# Mutating a nanobody against bacterial TsaE

Target, the tRNA threonylcarbamoyladenosine biosynthesis protein TsaE: MKKELRLQEIQKIQLNLQKPCLVFLYGDLGAGKTTLSQSIINNQLSGKVSVTSPTYVYYNRYEDIYHFDLYRIRDYDEFVSIGGEEILDNNDGIILIEWPELLEKYYTPDIKIILSKTQDNLKREIEIESIIPQNHCFG

Starting nanobody (VHH): QVQLQESGGGLVQAGGSLRLSCKASGITVSKYIMTWYRQAPGKERELVALIDSKANTLTVDSVKGRFTISRDNVQNTVYLEMNNLKPEDTAVYYCNAKRIYSKKEYWGQGTQVTVSS

The site on TsaE combined acidic residues such as Asp89 and Asp110 with the nonpolar Pro20 and Leu22 and a loop bearing Tyr106, Tyr107 and Thr108. The starting nanobody engaged it mainly through CDR3, whose Tyr101 and Lys103 formed backbone hydrogen bonds with that loop. Numbering is sequential along each chain and follows no antibody scheme.

Every structure and binding effect here was computed, and none was measured.

## Candidate 1: Lys31Arg + Ile100Arg

Lys31Arg + Ile100Arg improved predicted binding over the start and became the running best. Where Ile100 had no steady contact, Arg100 formed a salt bridge with target Asp92, hydrogen-bonded to the Asn91 backbone and lay against Pro20. Arg31 found no lasting partner. Reaching an acidic surface probably helped, but the pose shifted and neither mutation was tested alone.

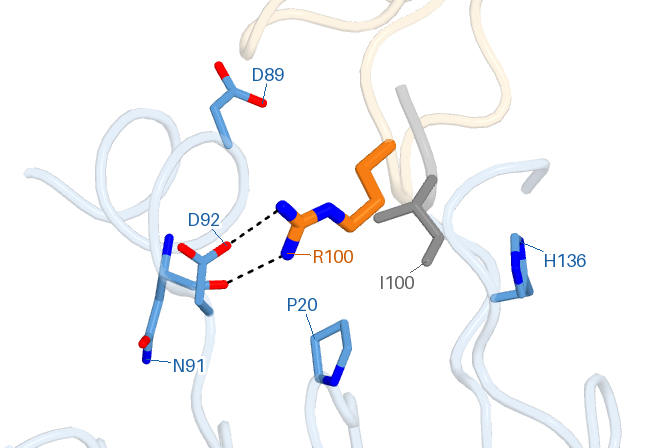
Ile100Arg near target Pro20, Asn91 and Asp92, with the old side chain gray, the new one orange and target residues blue. These views use one predicted model apiece and draw its polar contacts as dashes; the text goes by what most predictions agree on, which may be fewer bonds.

## Candidate 2: Arg99Leu + Tyr101Asn

With Arg99Leu + Tyr101Asn, predicted binding improved, and both were carried forward. Leu99 gave up salt bridges to target Glu85 and Asp89 but still rested on Asp89. Asn101 lost the ring's contacts with target Leu88 and Tyr107, kept Leu22, and added hydrogen bonds to Asp110 and the Thr108 backbone. In the shifted pose, Arg31 reached target Asn90 and Arg100 paired with target Asp110. These polar gains may have outweighed the losses.

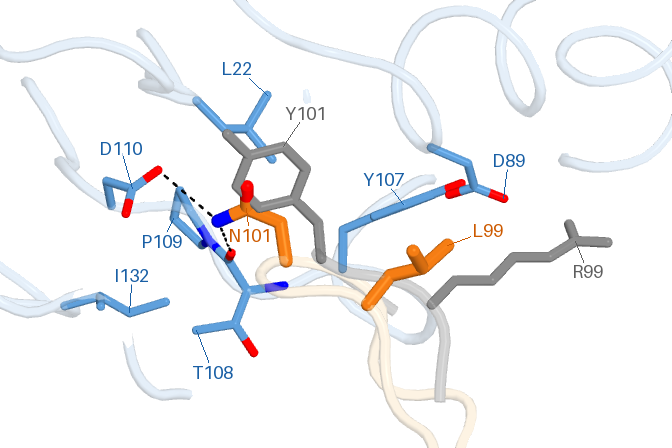
Arg99Leu + Tyr101Asn with target Leu22, Asp89, Thr108 and Asp110.

## Candidate 3: Leu99Lys + Asn101Ile

Leu99Lys + Asn101Ile reduced predicted binding and was dropped. Lys99 added a hydrogen bond to the target's Asp89 backbone. Ile101 gained packing against target Leu88 and Tyr107 but lost asparagine's side-chain bonds to Thr108 and Asp110, possibly a poor exchange.

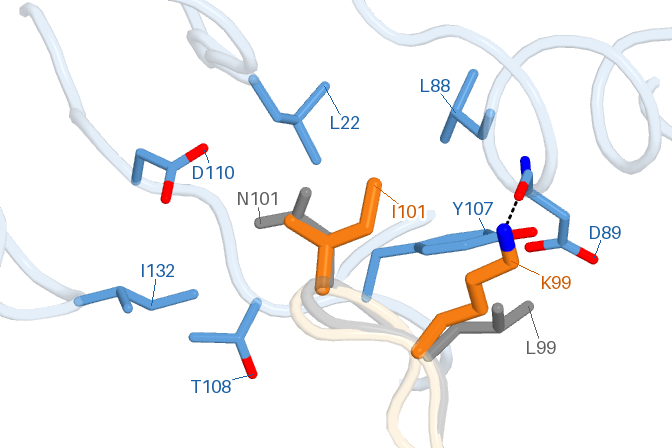
Leu99Lys + Asn101Ile beside target Leu88, Asp89, Tyr107 and Asp110.

## Candidate 4: Leu58Tyr + Asn101Phe

Leu58Tyr + Asn101Phe left predicted binding essentially unchanged, so the running best stood. In CDR2, Tyr58 lost leucine's contact with target Phe138. The pose moved, and Phe101 nestled among target Pro20, Cys21, Leu22, Ile95 and Tyr107. This broad nonpolar contact may have compensated for the missing asparagine hydrogen bonds.

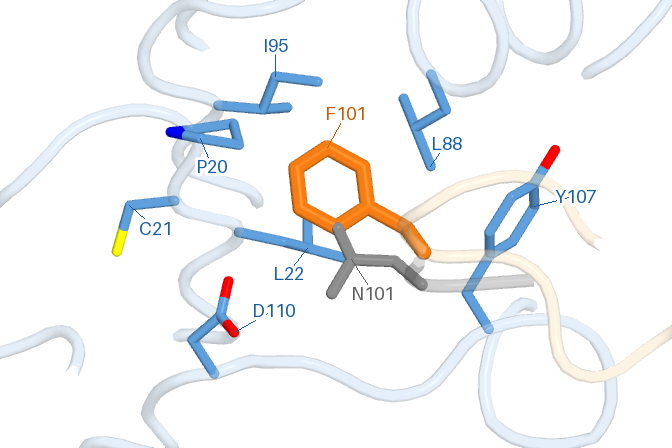
Asn101Phe among target Pro20, Cys21, Leu22, Ile95 and Tyr107.

## Candidate 5: Asn101Arg + Lys103Ser

Asn101Arg + Lys103Ser greatly reduced predicted binding and was discarded. Asn101 had bonded to target Thr108 and Asp110, while Lys103 had lain along target Tyr106 and Tyr107. The variant could not be placed reliably, perhaps because two anchors changed at once.

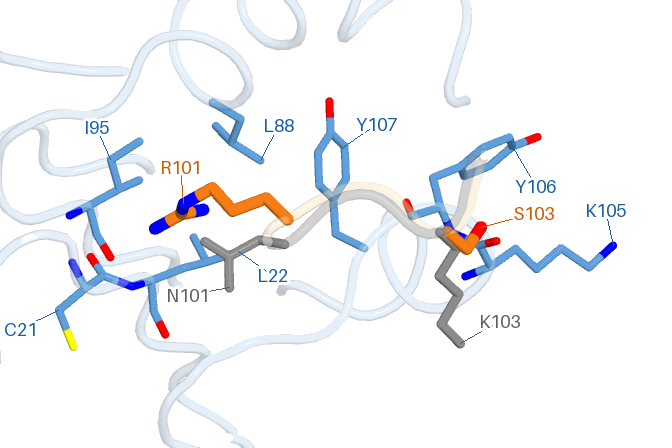
Asn101Arg + Lys103Ser laid onto the earlier pose, with target Leu22, Tyr106 and Tyr107.

## Candidate 6: Arg100Tyr + Asn101Ser

After Arg100Tyr + Asn101Ser, predicted binding was sharply reduced, and neither was kept. No trustworthy pose emerged. Both original side chains had engaged target Asp110, so removing the charge of one and shortening the other plausibly undermined that attachment.

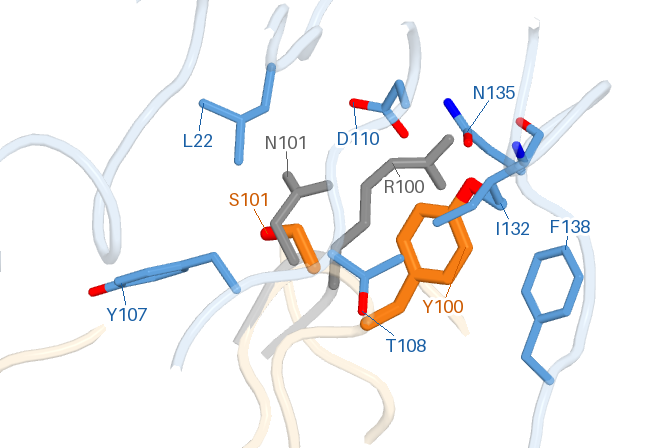
Arg100Tyr + Asn101Ser with target Thr108, Asp110 and Ile132.

## Candidate 7: Leu50Met

Leu50Met left predicted binding about the same and was not adopted. At this CDR2 position, methionine touched target Phe138 as leucine had, consistent with an even swap of hydrophobic side chains.

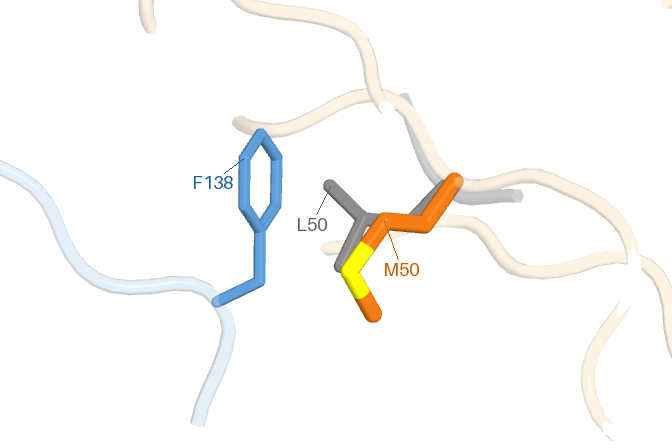
Leu50Met next to target Phe138.

## Candidate 8: Leu58Tyr + Leu99Tyr

Leu58Tyr + Leu99Tyr strongly reduced predicted binding and was set aside. Tyr58 again lost target Phe138, while Tyr99 kept leucine's contact with target Asp89. Since candidate 4 had tolerated Leu58Tyr, the bulky ring at 99 was the likelier cause, although the contacts did not explain so large a drop.

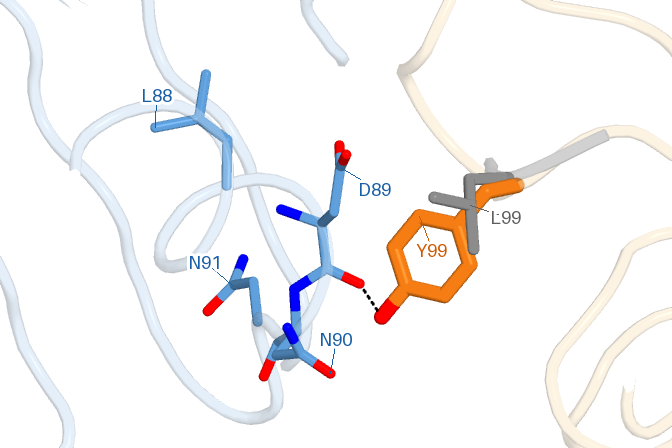
Leu99Tyr near target Leu88, Asp89, Asn90 and Asn91.

## Candidate 9: Arg31Asn + Leu99Arg

For Arg31Asn + Leu99Arg, predicted binding was reduced, and the running best stayed. In CDR1, Asn31 lost the hydrogen bond to target Asn90. The pose shifted, and Arg99 lay against target Asp89 without recovering its earlier salt bridges, apparently offering little in return.

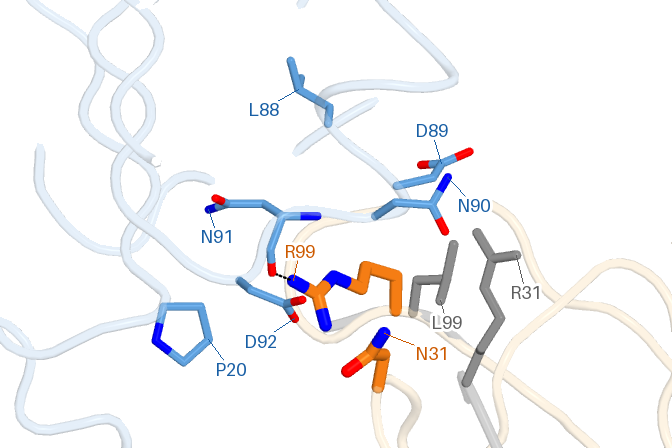
Arg31Asn + Leu99Arg with target Asp89, Asn90 and Asp92.

## Candidate 10: Leu50Gly + Arg100Met

Leu50Gly + Arg100Met reduced predicted binding and was not retained. Gly50 only grazed target Phe138. Met100 touched target Ile132 and Cys137 but, being uncharged, could not replace the salt bridge to Asp110. Either loss could have contributed.

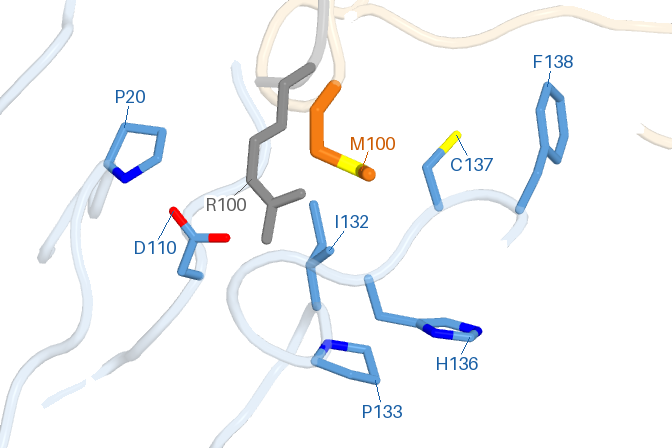
Arg100Met beside target Asp110, Ile132 and Cys137.

## Candidate 11: Leu99Asp

Leu99Asp reduced predicted binding severely and was rejected. Leucine had rested on target Asp89, so a carboxylate here would probably be repelled, though there was no reliable pose to confirm it.

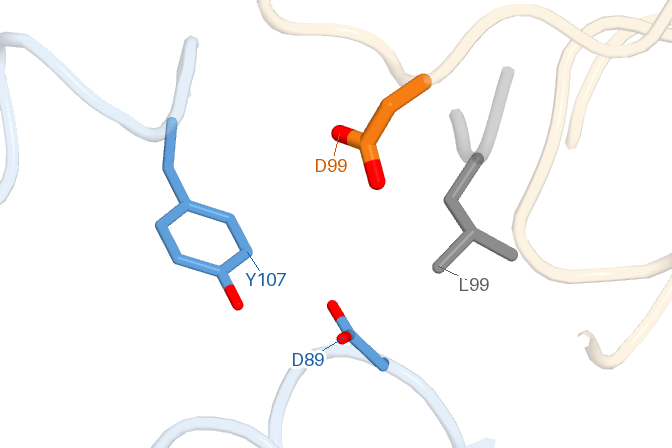
Leu99Asp with target Asp89 and Tyr107.

## Candidate 12: Ser102Lys

Ser102Lys improved predicted binding and joined the running best. Serine had touched only target Tyr107. Lysine kept that contact and formed salt bridges with target Glu85 and Asp89. Its length and positive charge appeared to suit this acidic pair, even though binder Lys104 lost its own bridge to Glu85.

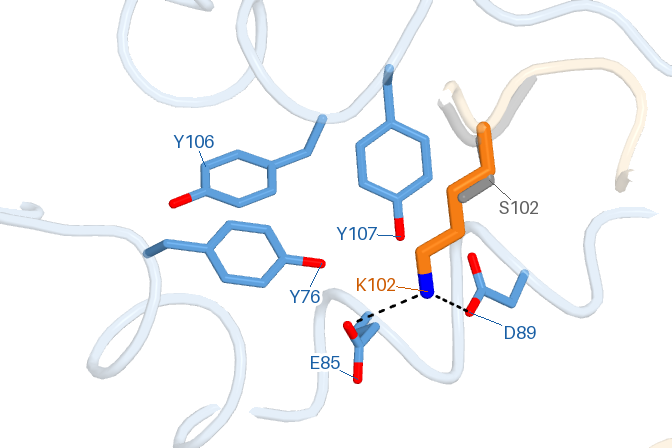
Ser102Lys near target Glu85, Asp89 and Tyr107.

## Candidate 13: Arg31Asn

On its own, Arg31Asn reduced predicted binding, so arginine stayed. Arg31 had leaned on target Asn90 and hydrogen-bonded to it, whereas asparagine made no stable contact, presumably lacking the reach. This suggested that the same mutation had contributed to the decline in candidate 9.

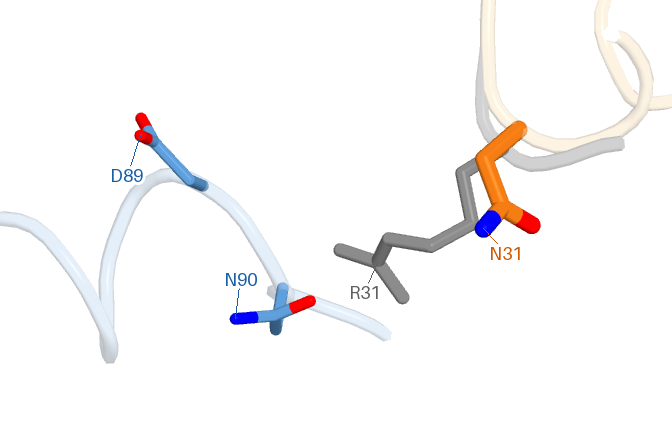
Arg31Asn beside target Asp89 and Asn90.

## Candidate 14: Leu58Ile + Asn101Asp

With Leu58Ile + Asn101Asp, predicted binding was greatly reduced, and both were dropped. Leu58 had no steady contact by now, while Ile58 touched target Phe138. Asp101 kept the backbone pairing with target Thr108 but lost the amide's hydrogen bonds and put a negative charge beside target Asp110. Repulsion was the likely explanation.

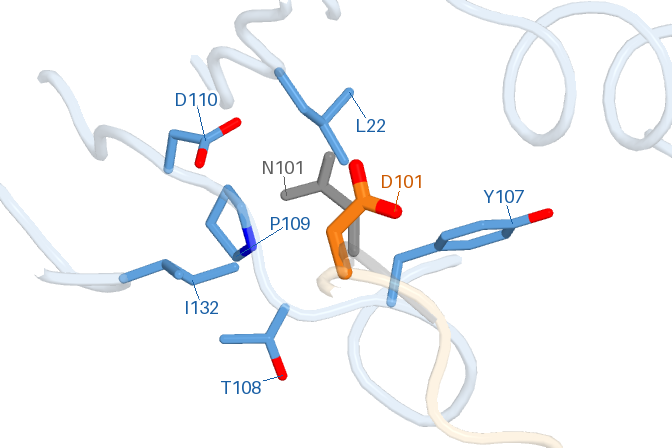
Asn101Asp with target Leu22, Thr108 and Asp110.

## Candidate 15: Arg100Trp + Lys103Phe

Arg100Trp + Lys103Phe sharply reduced predicted binding and went no further. Arg100 had paired with target Asp110, and Lys103 had bonded to the target's Glu104 backbone. Bulky, uncharged rings probably served these polar roles poorly, but no dependable pose was available to inspect.

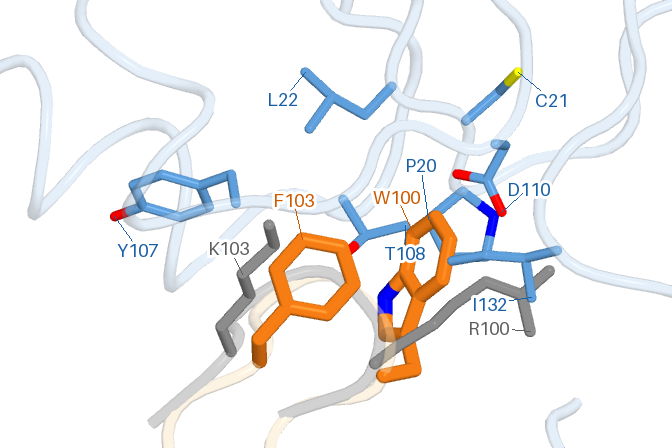
Arg100Trp + Lys103Phe laid onto the earlier pose, with target Pro20, Tyr107 and Asp110.

## Candidate 16: Lys102Tyr

Lys102Tyr left predicted binding much reduced, and lysine was retained. In a shifted pose, tyrosine lay against target Tyr106 and Tyr107, but the salt bridges to Glu85 and Asp89 were gone. Aromatic packing seemed a poor substitute for charge pairing here.

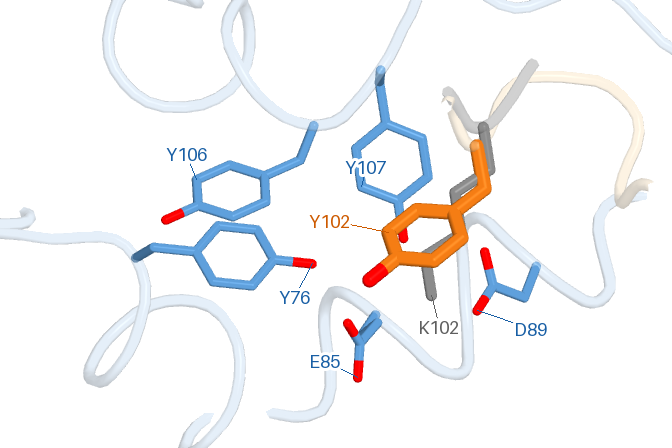
Lys102Tyr among target Glu85, Asp89, Tyr106 and Tyr107.

## Candidate 17: Leu58Val

After Leu58Val, predicted binding was effectively unchanged, and leucine stayed. Valine picked up a contact with target Phe138, which apparently counted for little.

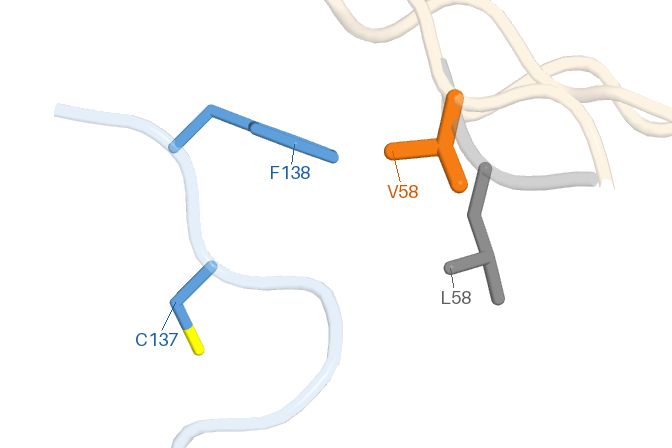
Leu58Val near target Cys137 and Phe138.

## Candidate 18: Lys54Ile

Lys54Ile made no appreciable difference to predicted binding and was not kept. This CDR2 lysine had only brushed target Lys19 and Pro20, and isoleucine made no persistent contact, so there was probably little to lose.

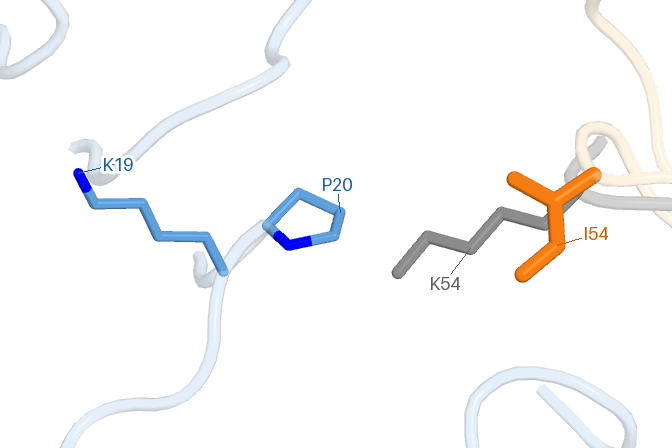
Lys54Ile beside target Lys19 and Pro20.

## The final design

The overall best was candidate 12: QVQLQESGGGLVQAGGSLRLSCKASGITVSRYIMTWYRQAPGKERELVALIDSKANTLTVDSVKGRFTISRDNVQNTVYLEMNNLKPEDTAVYYCNAKLRNKKKEYWGQGTQVTVSS

It carried Lys31Arg + Arg99Leu + Ile100Arg + Tyr101Asn + Ser102Lys. Its predicted binding was greatly improved over the start, and its interface was modelled with moderate confidence.

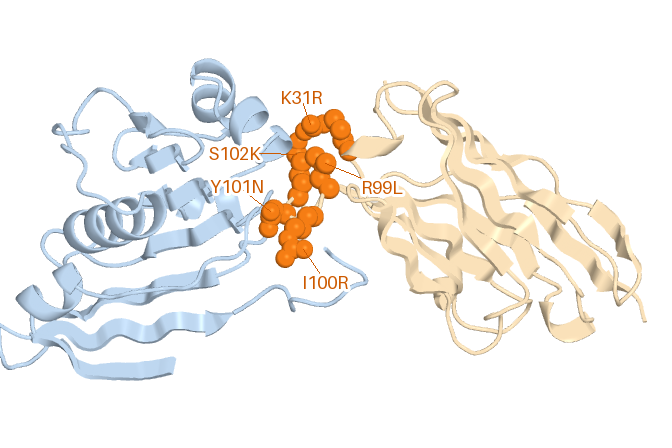
The final complex, with the target pale blue, the binder pale orange and side chains that differ from the start as orange spheres.

## What the predictions favored

The predictions favored a CDR3 that met the target's acids with long, positive side chains: Arg100 for target Asp110, and Lys102 for target Glu85 and Asp89. Between them, Asn101 offered a neutral amide to target Thr108 and Asp110. Phenylalanine was the only replacement for it that held level, and it came with a second mutation. Leu99 rested on target Asp89, Lys103 lay along target Tyr106 and Tyr107, and the backbones of binder residues 101 and 103 paired with that loop. In CDR1, Arg31 supplied a long hydrogen-bond donor for target Asn90.

The predictions disfavored aspartate at binder position 99 or 101, next to the target's own acids, and variants with aromatic rings at 99, 100, 102 or 103, although most of these were tested in pairs. Positive charge did not help everywhere, since variants restoring it at 99 fared worse. Single mutations at CDR2 positions 50, 54 and 58 mattered little.